The target is a cyclophilin TM1367-like domain-containing protein from Archaea.

Target sequence, which may be one domain of the protein: MMKIKIKVKDFEVEGELYEDVAPKTVSAIAKALPIKGIVNRWGDEIYFETDVVVDEEENSKKFVELGDITYWIPGRAICIFFGKTPISDDKIRPASAVNVIGKVKDWEKFKDVWDGKQLKYLKNDIFSNFYLND

Starting minibinder sequence: MSPFAQLLVRIKELRKQGASEEELARVIKQFYDENGKPLPAKKLLAYMEDQGAEALDFFIDAYMAQ

Folding the sequences together gives this model.
């Protein structure tokens, strides 16, 4: 698992990327870090376009869970889910299938993140993170 | 009304007029190209490609209600 930090103007959260189940997607994202993006909001999902190109489905799902970090191939976008999208019923439903590539801690913090907020996707240095979290 | 919201209204009207999925895709793609390649328009297109044009009314109603 690869640790990351997700920084928004007023807060940071930690996440992990699944190198084992999404190796090509995670490798491509890791090579592109740090990634900056301008947030789009859709219900309890935020998503932003990247320069990361992955055309292969890895751990692809049509329903996701709270805190899932995903890569949406059609938009070359990273998506983070922290509740239901407008088209969800009992399960959290993306607009179309997504590569589920990781999980974010404290996903509730994203509920105050709206369109136009700048988001930075940073590689979390284990040594640095260890010192900061202690 | 935002340009994307105007697109959504136009798409619903075109569906009532019997527009094909190909015609709807052209309209959405043209909006995308002319308005700075907005990611919401790509989401609309991908949803239609996955669920079919008949599902667009649900997507649009859900989007407009948020």
């Amino acid at each position: 698992m690869m640790k990351i930090k997700i920084k928004v103007k007023d807060f940071e959260v930690e996440g992990e990327l699944y190198e084992d189940v999404a190796p090509k997607t995670v490798s491509a994202i890791a090579k592109a870090l740090p990634i900056k993006g301008i947030v789009n909001r859709w219900g309890d999902e935020i998503y932003f376009e990247t320069d990361v190109v992955v055309d292969e489905e890895e751990n692809s799902k049509k329903f996701v869970e709270l805190g899932d970090i995903t890569y949406w191939i059609p938009g070359r976008a990273i998506c983070i889910f922290f509740g239901k999208t407008p088209i969800s019923d009992d399960k959290i439903r993306p607009a179309s299938a997504v590569n589920v590539i990781g999980k974010v801690k404290d996903w509730e913090k994203f509920k105050d993140v709206w369109d136009g907020k700048q988001l930075k996707y940073l590689k979390n240095d284990i040594f640095s993170n260890f010192y900061l979290n202690d | 009304m935002s340009p994307f919201a105007q697109l959504l209204v136009r798409i619903k009207e075109l569906r009532k007029q019997g527009a094909s999925e190909e015609e709807l895709a052209r309209v959405i793609k043209q909006f995308y190209d002319e308005n700075g390649k907005p990611l919401p328009a790509k989401k609309l297109l991908a949803y239609m490609e996955d669920q079919g044009a008949e599902a667009l009314d649900f997507f649009i109603d859900a989007y407009m209600a948020q």

All structures and all changes in binding described here are computational predictions, and none has been confirmed by measurement.

The first trial applies K43Y, A46V and D50N to the starting design, and predicted affinity is lower. Binder Lys43, on helix 3, lies against target Trp42, Tyr47, Trp72 and Ala95 and forms a salt bridge with target Glu45. Tyrosine keeps those neighbours and hydrogen bonds to Glu45 and the Ala95 backbone, but it has no positive charge. Binder Val46 meets target Trp72 and Pro74 as alanine did, while Asn50 only grazes target Ser96, which Asp50 rested against. The lost charge pair is a plausible cause, though the three replacements cannot be separated.

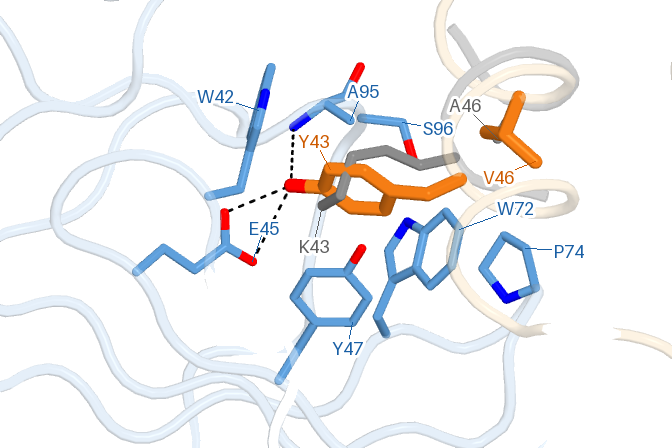
K43Y and A46V, with old side chains in gray, new ones in orange and target residues, including Trp42, Glu45, Trp72 and Pro74, in blue. Here and below, any dashes link polar atoms that lie close in one sampled model; the discussion ignores those that don't recur across predictions.

Trial 2 combines A46L with F59V, and the pair is predicted to be harmful. Binder Leu46 still touches target Trp72 but no longer Pro74. On helix 4, binder Phe59 leans on target Trp42, which the smaller valine hardly reaches. Binder Tyr47 and Phe58 also lose their contacts with target Ala95 and Ile87, respectively, suggesting a looser fit despite some gains elsewhere.

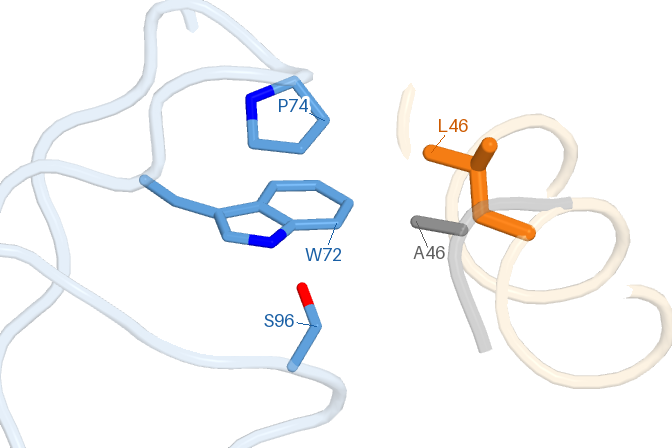
A46L beside target Trp72, Pro74 and Ser96.

With K43W alone in trial 3, the design is far less likely to bind, by the model. The binder cannot be placed reliably, so the contacts of the tryptophan are unknown. Lysine offers a slim hydrocarbon chain to the target's aromatic rings and a charged tip to target Glu45. A bulky, neutral indole probably suits that arrangement poorly.

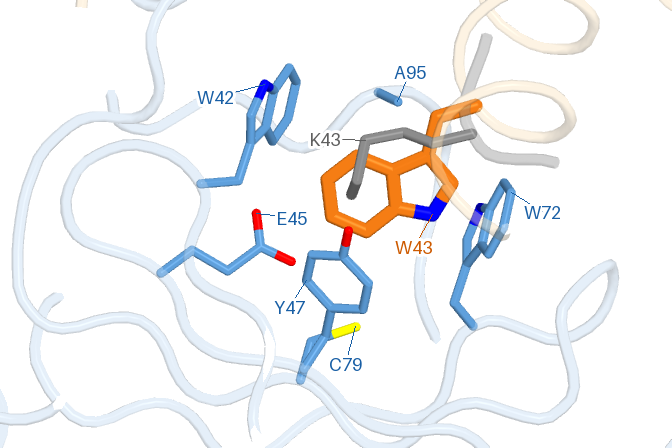
K43W among target Trp42, Glu45, Tyr47 and Trp72.

Trial 4 makes K42P and K43Q, and predicted affinity is lower than for the parent sequence, which is still the starting design. Again no dependable bound structure emerges. Glutamine cannot reproduce the salt bridge to target Glu45. Proline removes the long side chain that binder Lys42 lays against target Trp72 and Pro74, and it may also strain helix 3. Either replacement could be responsible.

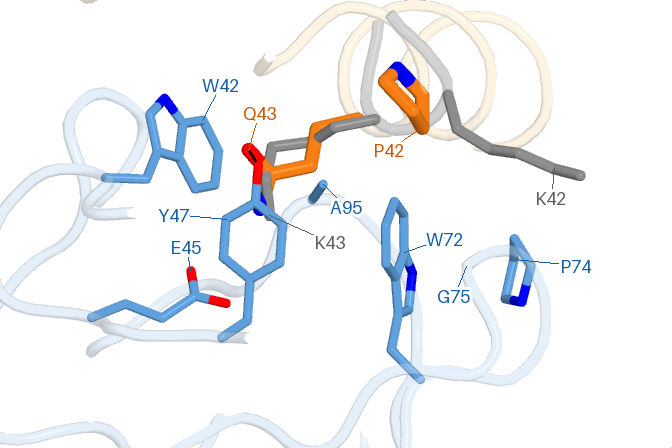
K42P and K43Q near target Glu45, Trp72 and Pro74.

The single replacement in trial 5, K12R, is predicted to be harmless, with essentially no change. Binder position 12 lies on helix 1, and neither lysine nor arginine there keeps a contact with the target. Binder Lys42 trades its packing against target Pro74 for a hydrogen bond to that residue's backbone, to no evident effect. The parent sequence stays as it is.

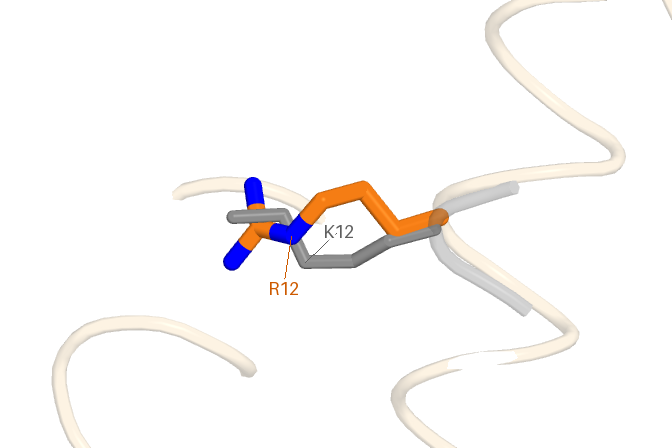
K12R, with no target residue near enough to draw.

Trial 6 pairs L39K with Q51H, and predicted affinity is much lower. In the parent sequence, binder Leu39 on helix 3 nestles against target Tyr47, Phe48, Glu49 and Gly75, and binder Gln51 hydrogen bonds to target Arg93. A lysine might seem a natural partner for target Glu49, but the variant has no reliable placement. The site may need leucine's nonpolar bulk, although Q51H could share the blame.

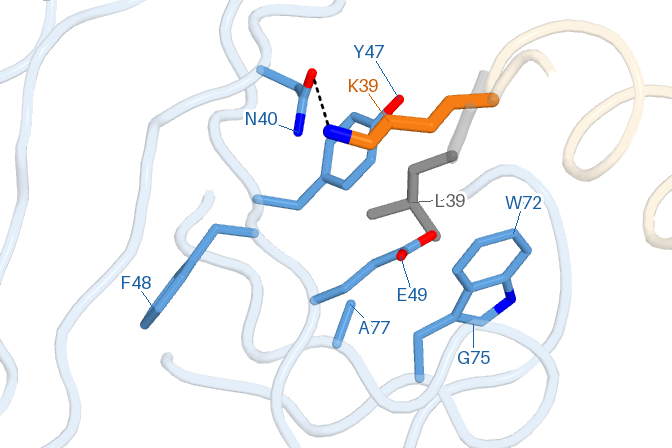
L39K with target Tyr47, Phe48, Glu49 and Gly75.

L39I and Y47F, in trial 7, leave the design less likely to bind, by the model. Both are conservative helix 3 replacements, yet the binder's position becomes uncertain. Isoleucine branches closer to the backbone than leucine, and phenylalanine lacks the hydroxyl of binder Tyr47, which sits against target Ile87 and Ala95. At least one of these sites appears sensitive to small details.

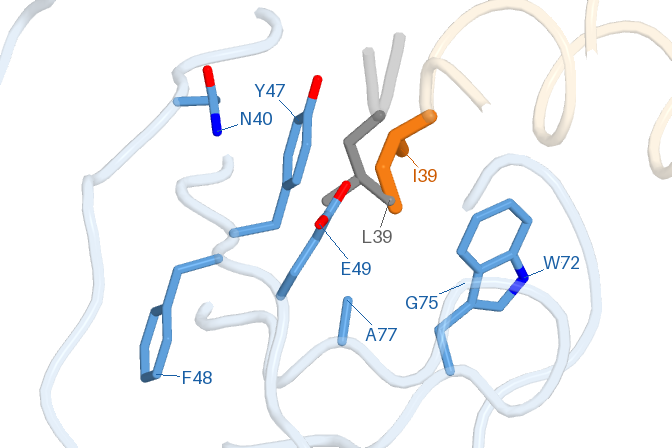
L39I near target Tyr47, Phe48, Glu49 and Gly75.

Trial 8 tests P40L alone, and predicted affinity is higher. Binder Pro40, on helix 3, only brushes target Asn40 and Tyr47, and leucine makes similarly light contact with target Trp42 and Tyr47. Elsewhere, binder Phe59 reaches target Ile87 and binder Lys42 switches to a hydrogen bond with the target Pro74 backbone, while binder Leu39 and Ala46 ease away from target Phe48 and Trp72, respectively. These mixed shifts give no clear explanation, but leucine may suit the helix or the nearby aromatic surface better. P40L enters the parent sequence.

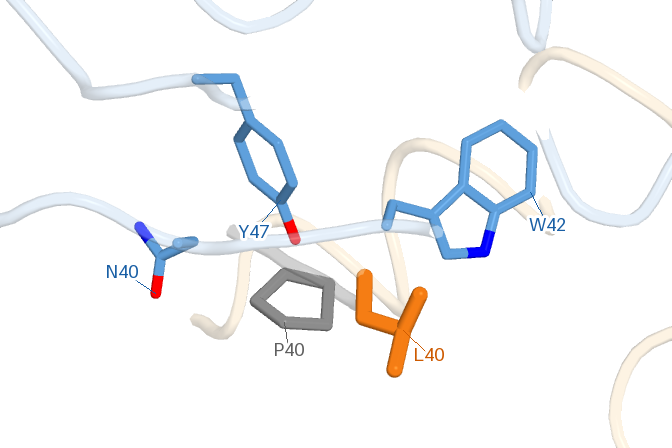
P40L beside target Asn40, Trp42 and Tyr47.

In trial 9, A5Q, M48I and F58H together are predicted to be very harmful. Of the original binder residues, only Phe58 on helix 4 has a consistent target partner, Ile87. Ala5 on helix 1 and Met48 on helix 3 have none, so any effect of replacing them may act through the binder's own fold. With no trustworthy structure for the complex, the loss cannot be assigned to one replacement.

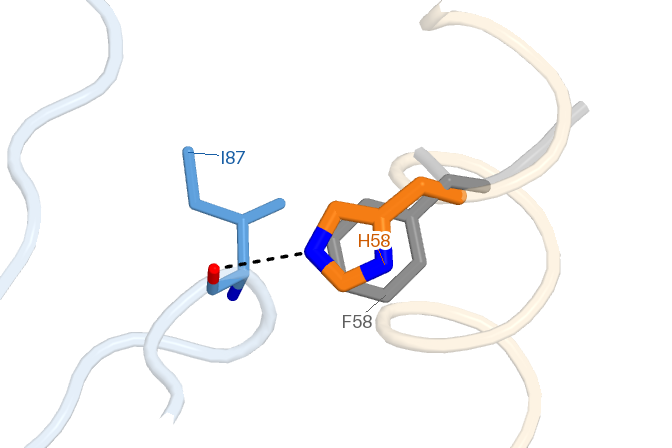
F58H next to target Ile87.

Trial 10 brings together K42M, L56A and F58H, and the design is far more likely to bind, by the model. Binder Met42 lies against both target Trp72 and Pro74, whereas lysine touched Trp72 and hydrogen bonded to the Pro74 backbone. A flexible, nonpolar side chain is a reasonable match for those rings. On helix 4, binder His58 keeps the contact with target Ile87, and position 56 has no lasting target contact before or after. Binder Tyr47 gains target Arg93 as a partner, while binder Phe59 loses target Ile87.

No single replacement can take the credit, but His58 is evidently compatible with a favorable prediction, which turns suspicion in trial 9 toward A5Q or M48I. K42M, L56A and F58H are all carried forward.

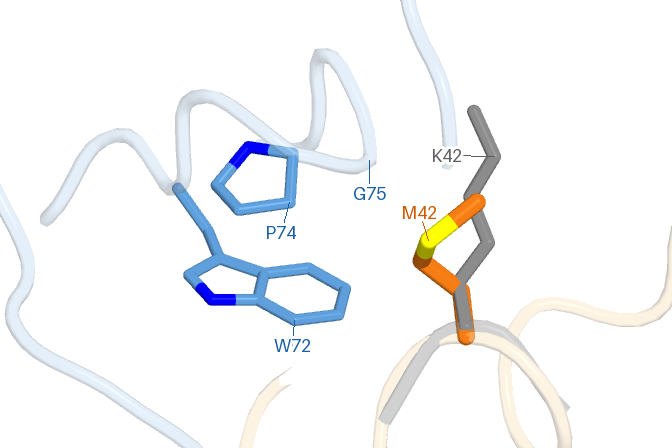
K42M with target Trp72, Pro74 and Gly75.

For M42S, K43L and Q51R in trial 11, predicted affinity is far lower than for the new parent sequence. The bound arrangement is unresolved, so only the old contacts offer guidance. Serine is probably too short to cover target Trp72 and Pro74, and leucine cannot pair with target Glu45. Binder Gln51 by now only grazes target Arg93, and an arginine there could bring like charges together.

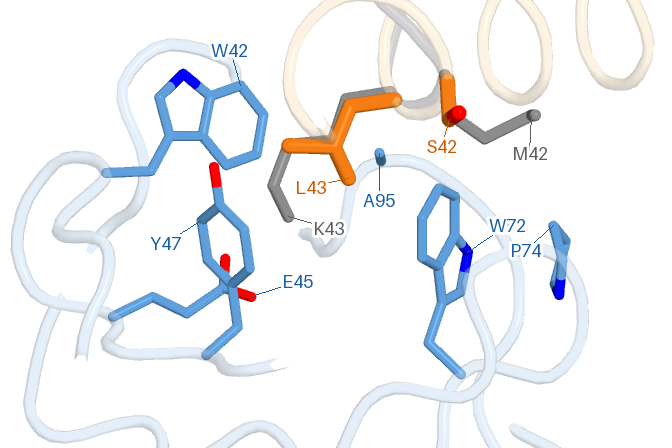
M42S and K43L near target Trp42, Glu45, Trp72 and Pro74.

Trial 12 introduces L39E and A62E, a combination predicted to be strongly harmful. Binder Leu39 normally meets target Tyr47, Glu49 and Gly75, and binder Ala62 on helix 4 sits against target Pro86. The variant cannot be positioned with any certainty. Repulsion from Glu49 and a large charged group crowding Pro86 are both plausible causes. Lysine, isoleucine and glutamate at binder position 39 have each appeared in a poorer design, though never alone.

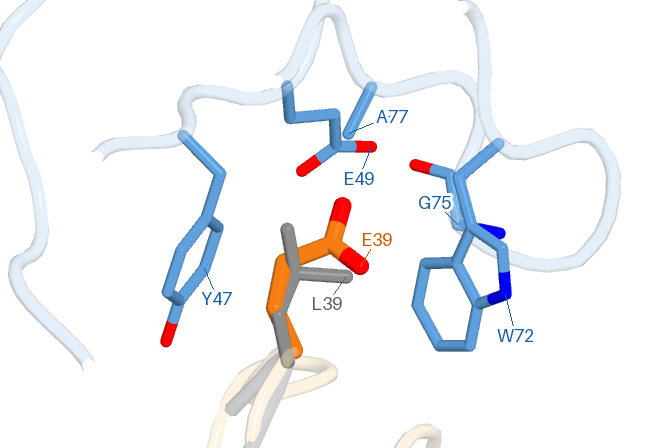
L39E beside target Tyr47, Glu49 and Gly75.

After L40Q, K43R and A46R in trial 13, the design is much less likely to bind, by the model. Binder Arg43 retains the partners of lysine, including the salt bridge to target Glu45, and binder Arg46 makes fuller contact with target Trp72 and Pro74 than alanine did. The visible loss is at binder position 40, where leucine rests on target Trp42 in this parent sequence and glutamine only skims target Tyr47. The contacts explain so large a drop only in part, and the two bulky arginines may carry a cost of their own.

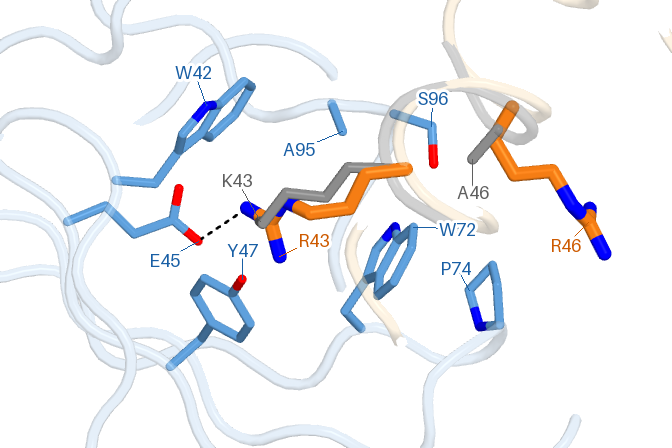
K43R and A46R among target Trp42, Glu45, Trp72 and Pro74.

Trial 14 combines K12R with the reversion L40P, and predicted affinity is lower. Restoring proline removes the contact of binder Leu40 with target Trp42, and binder Tyr47 also parts from target Arg93. Since K12R alone made no real difference in trial 5, the reversion is the likelier cause, in agreement with trial 8.

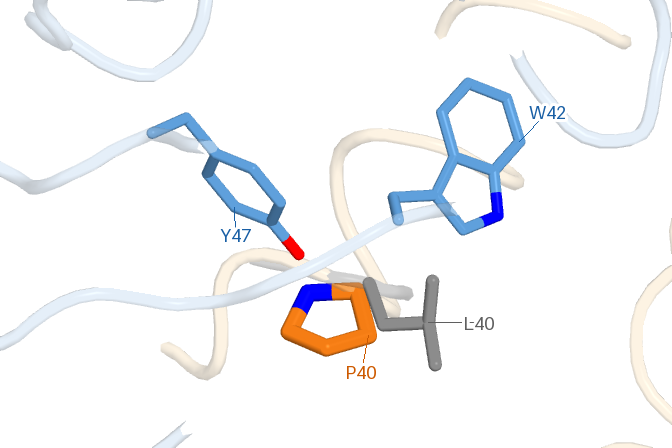
L40P next to target Trp42 and Tyr47.

Trial 15 combines K12R with M64F, and the pair is predicted to be helpful. Neither binder position holds a contact with the target before or after, and the interface contacts are unchanged, so they do not explain the gain. The earlier results with K12R point tentatively to Phe64, which might improve the packing of helix 4 within the binder, but M64F is not tested alone. Both replacements join the parent sequence.

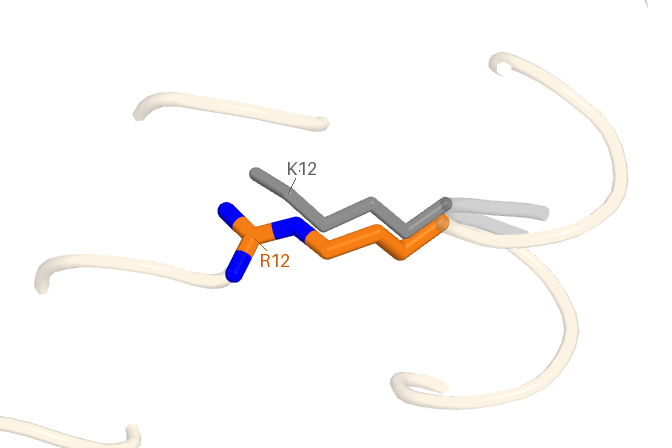
K12R on the binder, too far from the target for any of its residues to appear.

With K43S as the only replacement in trial 16, predicted affinity is much lower. Serine loses the salt bridge to target Glu45 and the contacts with target Trp42 and Tyr47, and it scarcely reaches Trp72 and Ala95. Binder Tyr47 comes away from target Ala95 too. This isolates the importance of Lys43, whose length and charge probably both matter.

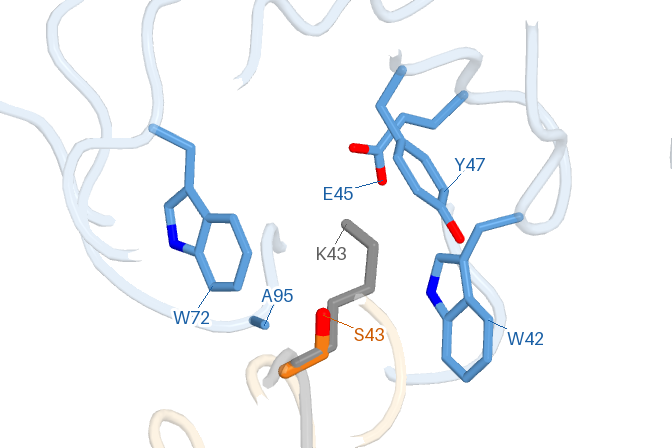
K43S with target Trp42, Glu45, Tyr47, Trp72 and Ala95.

Y47A, alone in trial 17, is predicted to be very harmful. Binder Tyr47 spans target Ile87, Arg93 and Ala95, whereas alanine retains only a faint touch on Ala95. Binder Phe59 regains its contact with target Ile87, but this does not compensate. The broad ring seems necessary to cover these target loop residues.

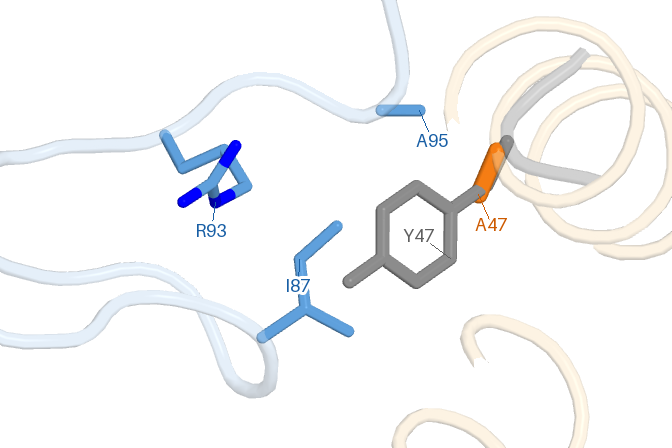
Binder Y47A near target Ile87, Arg93 and Ala95.

Trial 18 makes K43L and D50E, leaving the design far less likely to bind, by the model. In the parent sequence, binder Asp50 forms a salt bridge with target Lys62, in addition to the one between binder Lys43 and target Glu45. Glutamate keeps the charge of Asp50 but lengthens its reach, while leucine removes the charge of Lys43. No reliable complex is available, but the other results at position 43 make K43L the stronger suspect.

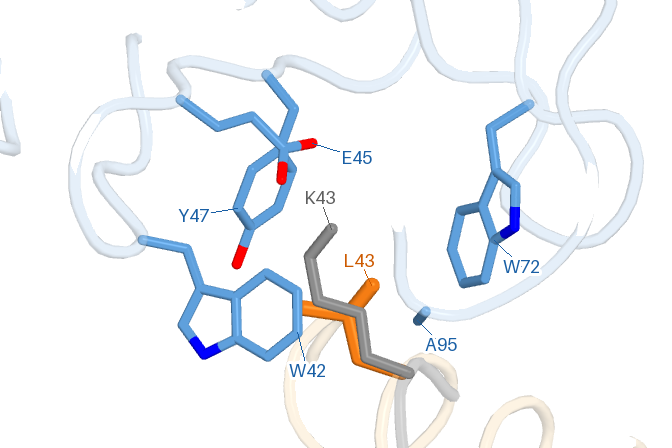
K43L among target Trp42, Glu45, Tyr47 and Trp72.

The best design overall is the one from trial 15, carrying K12R, P40L, K42M, L56A, F58H and M64F. Its predicted affinity is far higher than that of the starting design, and its interface is modelled with confidence.

Final sequence: MSPFAQLLVRIRELRKQGASEEELARVIKQFYDENGKPLLAMKLLAYMEDQGAEAADHFIDAYFAQ

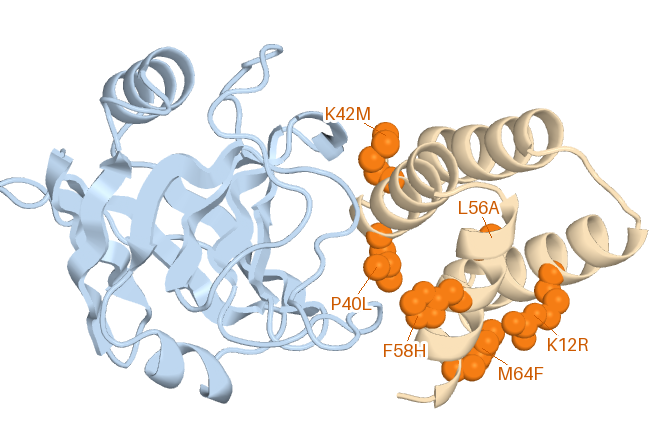
The whole final complex, with the target in pale blue, the binder in pale orange and side chains that differ from the start as orange spheres.

The predictions favor a binder whose helix 3 carries most of the interface. The firmest evidence is for binder Lys43, a long, slender, positive side chain that passes target Trp42, Tyr47 and Trp72 to pair with Glu45, and for binder Tyr47, a large ring over target Ile87, Arg93 and Ala95. Nonpolar binder side chains are favored nearby: Leu40 on target Trp42 and, on evidence from combined replacements only, Leu39 by target Tyr47 and Gly75 and Met42 on target Trp72 and Pro74. Binder Asp50 supplies a negative charge for target Lys62. On helix 4, binder His58 and Phe59 present rings to target Ile87 and Trp42, respectively, and the small Ala62 fits against target Pro86. Binder Ala56 and Phe64 lack steady target contacts but belong to improved designs and are reasonable to keep.

The predictions weigh most clearly against shrinking binder Tyr47 and against replacing Lys43. Every design without that lysine fares worse, including one in which arginine preserves the salt bridge alongside other replacements. They also disfavor proline at binder position 40 and, less certainly, a charge at 39 or 62, glutamine at 40, serine or proline at 42, larger residues at 46 and a smaller one at 59.